Designing a minibinder against an Achromobacter cysteine dioxygenase family protein

The target is a cysteine dioxygenase family protein from Achromobacter.

Target sequence: MRRELGRVDNWLEWLDEDKRKGEEGTYARHLLHASDDGAFAMMFLVWRPGQFSPVHGHKTWCVYKVLAGELTEEFYACAASGGVRRTGQRARRPGDVTTASAGISQIHRLGNGGEGVAISLHVYGVRAAEISTGVNIVMNELS

Starting binder: MPDDSFSLAEEFADLASAARSAGLDSPEEQRRAIDSFVRDFFAEVLRELPDMDPGDRREIRRRVRKYAR

Backbone model:
Amino acid sequence: MRRELGRVDNWLEWLDEDKRKGEEGTYARHLLHASDDGAFAMMFLVWRPGQFSPVHGHKTWCVYKVLAGELTEEFYACAASGGVRRTGQRARRPGDVTTASAGISQIHRLGNGGEGVAISLHVYGVRAAEISTGVNIVMNELS
Amino acid sequence: MPDDSFSLAEEFADLASAARSAGLDSPEEQRRAIDSFVRDFFAEVLRELPDMDPGDRREIRRRVRKYAR
Repeated sequence: MRRELGRVDNWLEWLDEDKRKGEEGTYARHLLHASDDGAFAMMFLVWRPGQFSPVHGHKTWCVYKVLAGELTEEFYACAASGGVRRTGQRARRPGDVTTASAGISQIHRLGNGGEGVAISLHVYGVRAAEISTGVNIVMNELS
Repeated sequence: MPDDSFSLAEEFADLASAARSAGLDSPEEQRRAIDSFVRDFFAEVLRELPDMDPGDRREIRRRVRKYAR
């Protein structure tokens, strides 16, 4: 019987089962593919409960889709005094696709505020080597 | 910010490794599965995000066309 890998609805099947549990400390990043021409890299991010990114903008365009669990996206805006202020939040559920442009016009903090593991598939418009130097522009939050 | 101390220097063939584990025996079968994965994901992005930044959308359209061949 032929395998089911590569079907459109089966994105998560491309992440080994042992990698779906996440890691201690911070959320896990698993590089999945980097284009030969360096135009983009794709990775799974695995978020245990309580694991959040810093408040950040992005060095490049990016997209992500939630594949399992739920993520909380917190939104921020630049303040006149410098730094950023929280402006709201939204739940991101399996199937949700989201994009952000490069820069600080869209500032957020993404994380798992729920009780189960969440998994998302991300694409960043960078070479794989550039991911190790960061894809985010970290911001200072103001109250 | 994600912790950038994670090493990405190791060989990254996770899609190829997954394809081999699924029983794809030839490099050409593995390549087609990888190309299909990438193409289908970008096609979904274009379908779900019609109002994304035009420059970013144009780049993604170019990638989808490359993988549709």

Nothing here is tested in an assay: all structures and binding effects are model predictions.

In the binder's third helix, R63 forms a salt bridge with target D37 and rests against target F40. What does the swap R63→N do?

Result: predicted affinity is essentially unchanged, so the starting design remains the reference, the best so far. Asparagine keeps the F40 contact without the bridge, suggesting that the charge pair adds little.

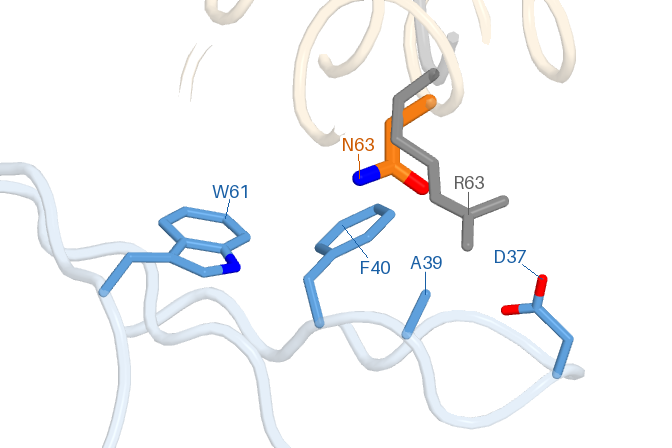
R63→N near target D37, F40 and W61, with the old side chain gray, the new one orange and target residues blue. These views use one predicted model apiece and draw its polar contacts as dashes; the text follows the consensus of the predictions, so the two can differ.

How does R63→L fare in place of that same arginine?

Result: a predicted gain, and this design becomes the reference. Leucine touches both F40 and W61 of the target, and these aromatic rings probably favor a nonpolar neighbor. The binder's N-terminal loop also gains contacts, including hydrogen bonds to target R29 and N136.

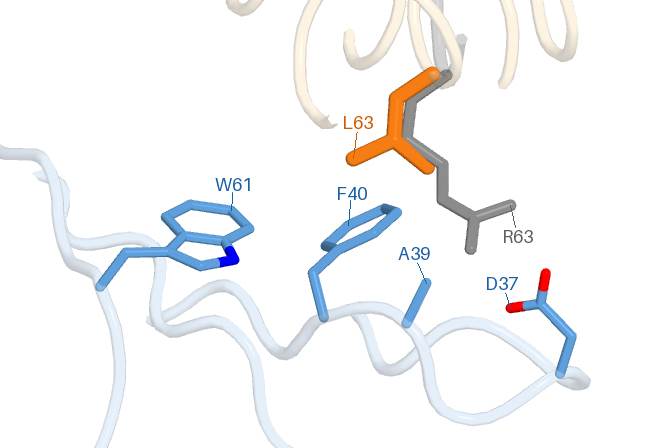
R63→L near target D37, F40 and W61.

Nearby, binder I60 leans on target W61. What follows from I60→F?

Result: the prediction is level, and isoleucine stays. The ring reaches target V63 as well as W61, but binder L8 and F41 lose contacts, perhaps cancelling any benefit.

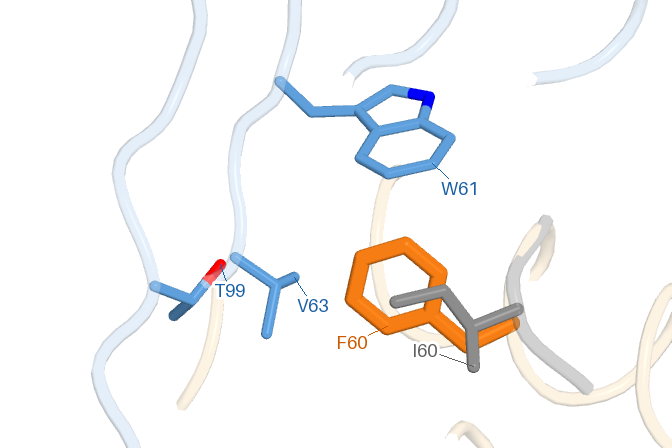
I60→F with target W61, V63 and T99.

A22, in the binder's first helix, touches target L5. What about A22→T?

Result: no predicted difference, and the reference stands. Threonine gives up L5 and only grazes target E13, so the alanine's contact seems to count for little.

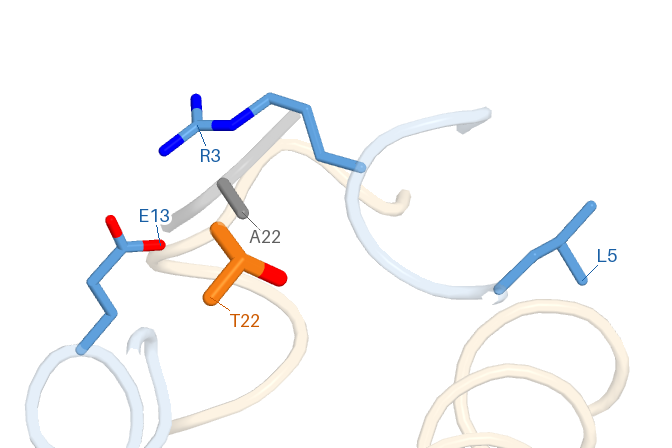
A22→T with target R3, L5 and E13.

Binder P2, in the opening loop, has no lasting target contact, while first-helix E11 brushes target R29, H30 and L31. What happens with P2→N and E11→T together?

Result: predicted affinity holds steady, and neither is kept. Asparagine finds no partner, and threonine settles against target L31, apparently too modest a change to matter.

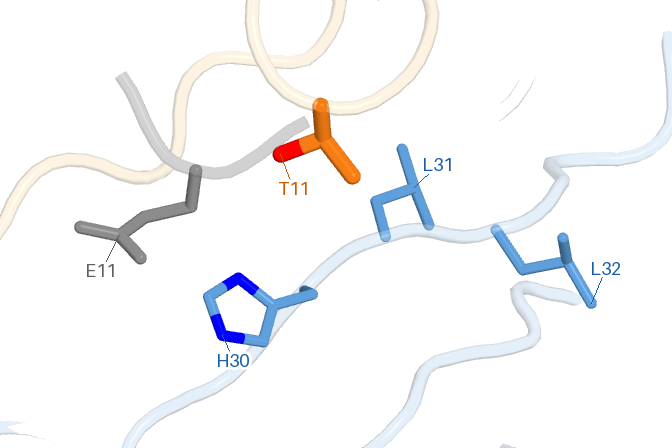
E11→T beside target H30, L31 and L32, with the old binder overlaid on the new pose.

In that loop, binder D4 hydrogen-bonds to target R29 and N136, and binder F6 lies against target R29, M43 and I131. In the second helix, E44 pairs with target K65. How do D4→E, F6→L and E44→D combine?

Result: a tie in the prediction, leaving the reference in place. Binder E4 forms a salt bridge with target R29, while L6 loses its hold. Binder D44 keeps the K65 bridge and touches target W11. The new charge pair may offset the lost packing.

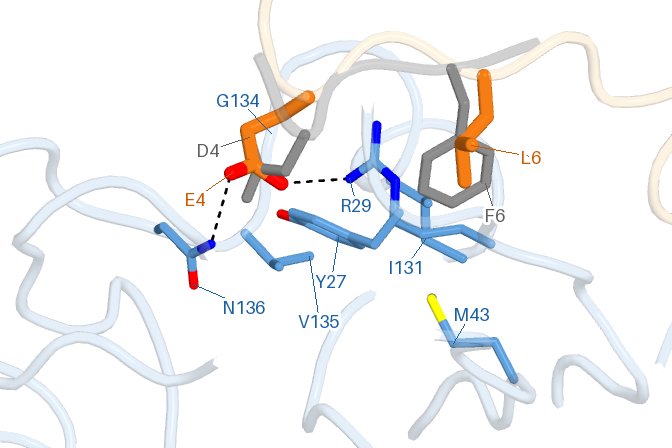
D4→E and F6→L near target R29, M43, I131 and N136.

What does D4→E do alone, given the aspartate's bonds to target R29 and N136?

Result: predicted affinity is about the same, and aspartate stays. This time the glutamate merely skims target S132 and G134. Such different placements hint that the loop is loosely anchored.

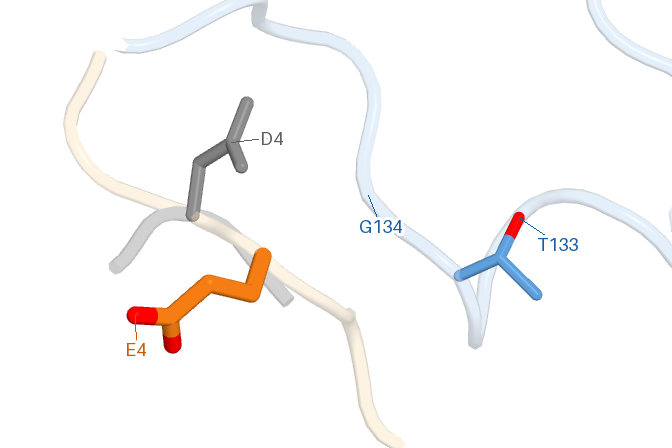
D4→E near target T133 and G134, with the old binder overlaid on the new pose.

Binder S17 in the first helix and S36 in the second make no stable target contact, and A22 touches target L5. What comes of S17→R, A22→L and S36→R?

Result: the trio comes out ahead in the prediction and forms the new reference. Binder R17 pairs with target D16, L22 lies against target E13 and W14, and R36 has no settled partner. The binder shifts, bringing its L24 onto target W14 and releasing D4's hydrogen bonds. Better burial of the tryptophan is a plausible reason, though no single swap can be credited.

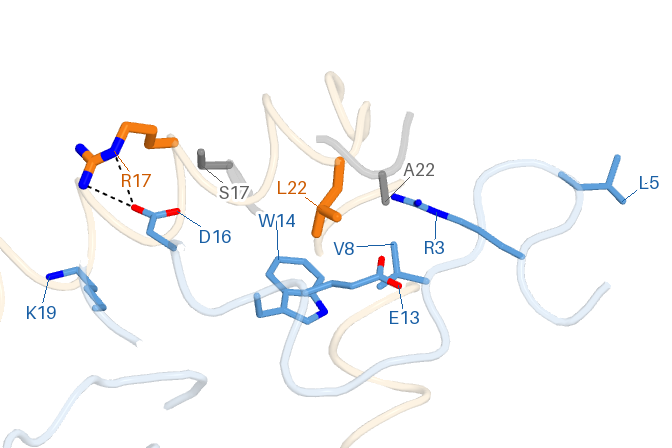
A22→L and S17→R near target E13, W14 and D16.

V38, in the binder's second helix, nestles among target H33, F40 and M42. Binder M52, in the following loop, touches target T99. What is the effect of V38→W with M52→Q?

Result: a large predicted loss, and both are dropped. Tryptophan keeps valine's partners and hydrogen-bonds to target H33, but binder Y67 loses its own bond to that histidine. Glutamine leaves T99, and binder L49 loses target V97 and T98. Crowding by the big ring or loss of methionine's packing could be responsible.

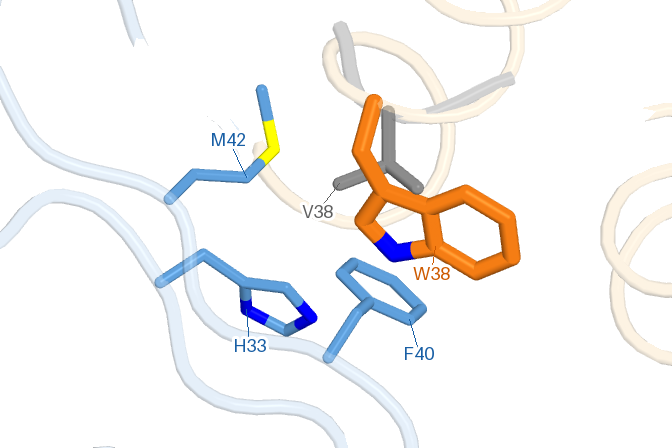
V38→W among target H33, F40 and M42.

Binder L24, in the loop between the first two helices, touches target W14, and second-helix L49 lies along target V97, T98 and T99. How do L24→M and L49→E fare?

Result: neither gain nor loss is predicted, so both leucines stay. Methionine keeps W14, while glutamate keeps all of L49's partners and hydrogen-bonds to target T99. That strand seems to tolerate a polar neighbor here, although binder R17 loses its bridge to target D16.

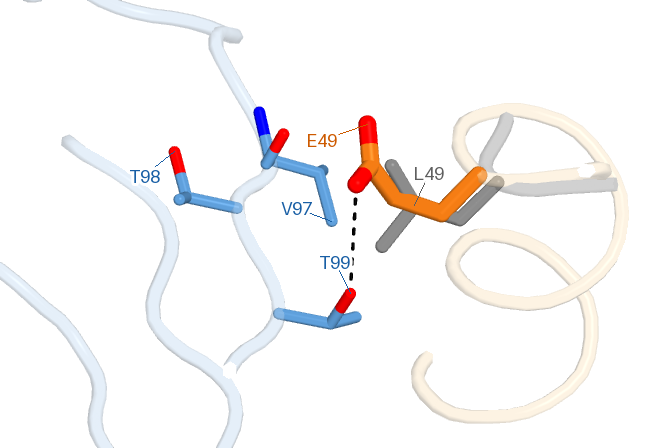
L49→E along target V97, T98 and T99.

In the binder's second helix, R36 lacks a regular partner and E48 touches target V97. What about R36→Q with E48→D?

Result: predicted affinity is lower, and the reference holds. Glutamine just grazes target R7, and the shorter aspartate no longer reaches V97. Binder I34, V38 and L49 also lose packing. Reach at position 48 may matter, but the swaps are not tried separately.

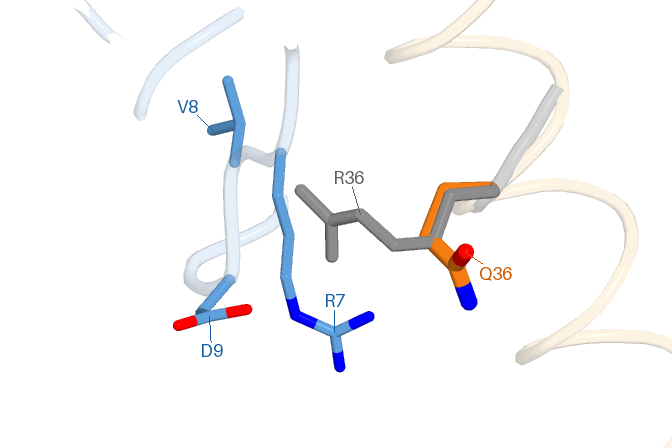
R36→Q near target R7, V8 and D9.

Second-helix F37 of the binder sits against target V8, W11 and W14. Binder L49 lines target V97 to T99, and I60 touches target W61. What do F37→Q, L49→H and I60→F do together?

Result: they draw even in the prediction and are not kept. Binder Q37 hydrogen-bonds to target W14 and the V8 backbone, H49 bonds to the target's V97 backbone, and F60 adds target V63. The new bonds may compensate for lost nonpolar packing.

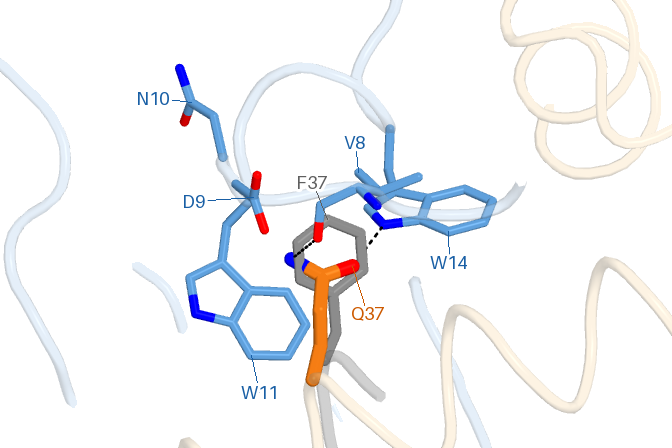
F37→Q with target V8, W11 and W14.

Binder L24 still rests on target W14. How does L24→Y compare?

Result: predicted affinity hardly moves, and leucine remains. Tyrosine touches W14 just as leucine and methionine do, so the spot appears to accept various sizeable side chains.

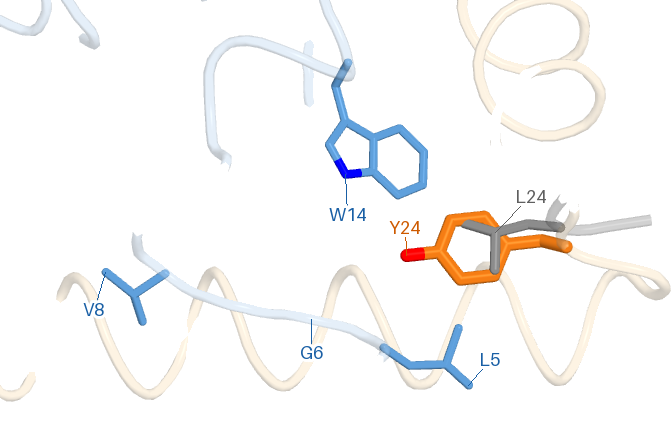
L24→Y near target V8 and W14.

A18, in the binder's first helix, touches target W14, and binder E48 touches target V97. What happens with A18→Q and E48→Y?

Result: the pair is expected to help and enters the reference. Glutamine keeps W14, reaches target D16 and hydrogen-bonds to the target's E13 backbone. Tyrosine keeps V97, where a ring may suit the nonpolar valine better than an acid does. Elsewhere, binder R31 pairs with target D36 and binder D53 bonds to target S101, while binder R17 loses its bridge. Either swap could drive the gain.

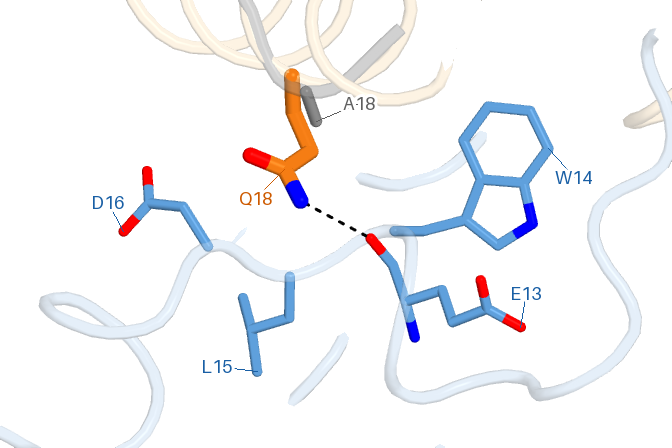
A18→Q beside target E13, W14 and D16.

The binder's first residue, M1, brushes target Y27, P54 and V138. Binder E11 now lies against target H30 and L31, hydrogen-bonding to the L31 backbone, and binder L49 no longer has a consistent contact. What follows from M1→R, E11→V and L49→H?

Result: the design falls far behind in the prediction and is set aside. Arginine finds no partner, valine touches only target L31, and histidine meets target T99. The binder shifts and its R31 loses the bridge to target D36. Valine cannot make glutamate's side-chain hydrogen bonds, but its share of the loss is unclear.

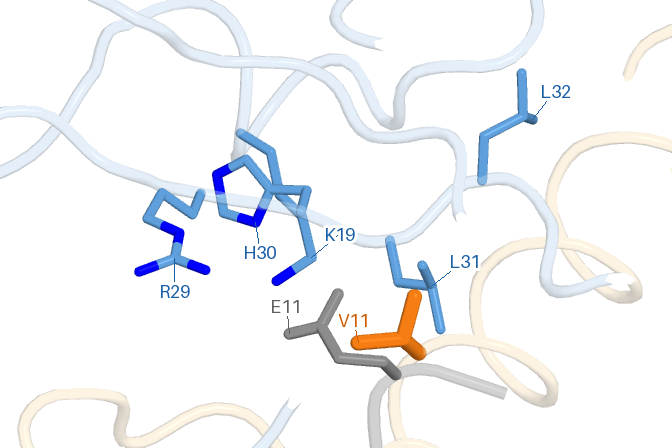
E11→V near target H30, L31 and L32.

What does L49→H do alone, replacing a leucine with no firm target contact?

Result: predicted affinity is much lower, and leucine stays. Histidine touches target V97 and T99 and bonds to the V97 backbone, while binder Y48 loses V97 and binder D53 loses its bond to target S101. Histidine may compete with Y48, which would fit the earlier tolerance of polar residues at 49 when 48 was glutamate. This swap alone could account for the previous step's loss.

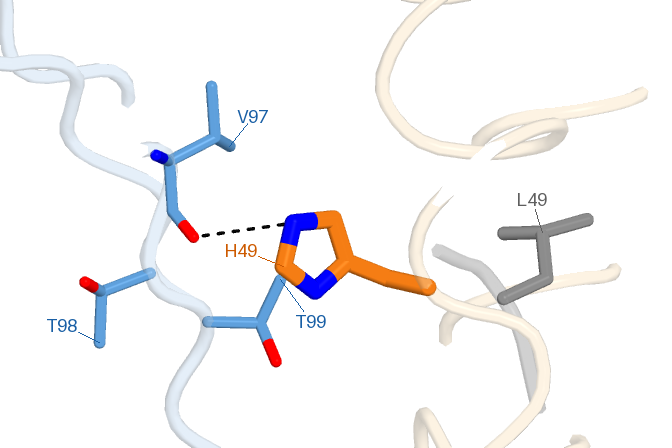
L49→H along target V97, T98 and T99, with the old binder overlaid on the new pose.

Binder L22 now touches target V8 and E13, and binder M52 rests on target T99. How do L22→T and M52→Y turn out?

Result: they are expected to hurt badly, and neither is kept. Threonine loses contact, while tyrosine spreads over target W61, T99 and A100 and hydrogen-bonds to the target's C62 backbone. The binder shifts, its L15 leaving target W14 and its F37 leaving target V8. The ring may displace the binder, or leucine's packing may be missed.

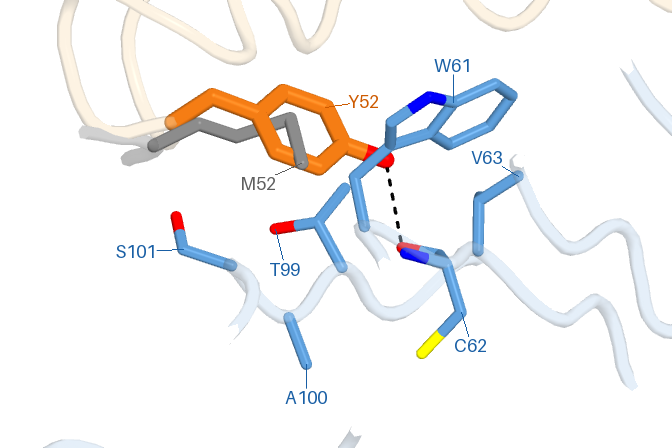
M52→Y near target W61, C62, T99 and A100.

The best design overall carries S17→R, A18→Q, A22→L, S36→R, E48→Y and R63→L. It comes out far ahead of the start in the prediction, with a confidently modelled interface.

Final binder: MPDDSFSLAEEFADLARQARSLGLDSPEEQRRAIDRFVRDFFAEVLRYLPDMDPGDRREIRRLVRKYAR

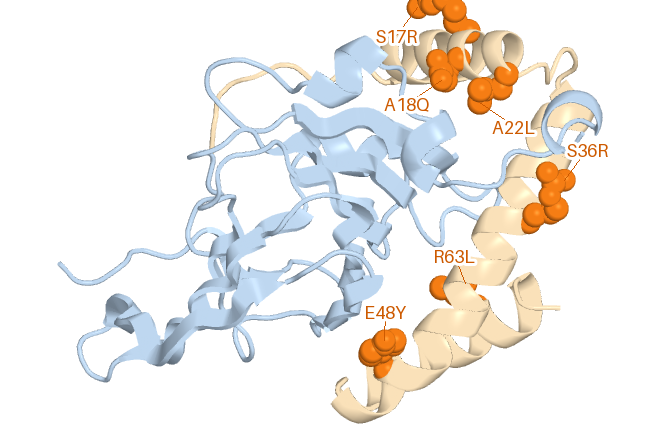
The final complex, with the target pale blue, the binder pale orange and side chains changed from the start as orange spheres.

The predictions favor a largely nonpolar binding face. Binder F37, V38, F41, F42 and V45 cover target W11, W14, F40, M42 and V63, though of these only 37 and 38 are varied. The clearest single lesson is leucine at binder 63, against target F40 and W61, in preference to arginine or asparagine. Around target V8, E13 and W14, the favored binder has a hydrogen-bonding glutamine at 18, leucine at 22 and a sizeable nonpolar or aromatic residue at 24. Near target V97 and T99, it has tyrosine at 48 and methionine at 52.

The predictions argue against histidine at binder 49 beside Y48. With less certainty, since the swaps come in groups, they disfavor tryptophan at 38, a short acid at 48 and replacing M52. An added hydrogen bond is no guarantee of a predicted gain, particularly when neighboring residues lose their own contacts.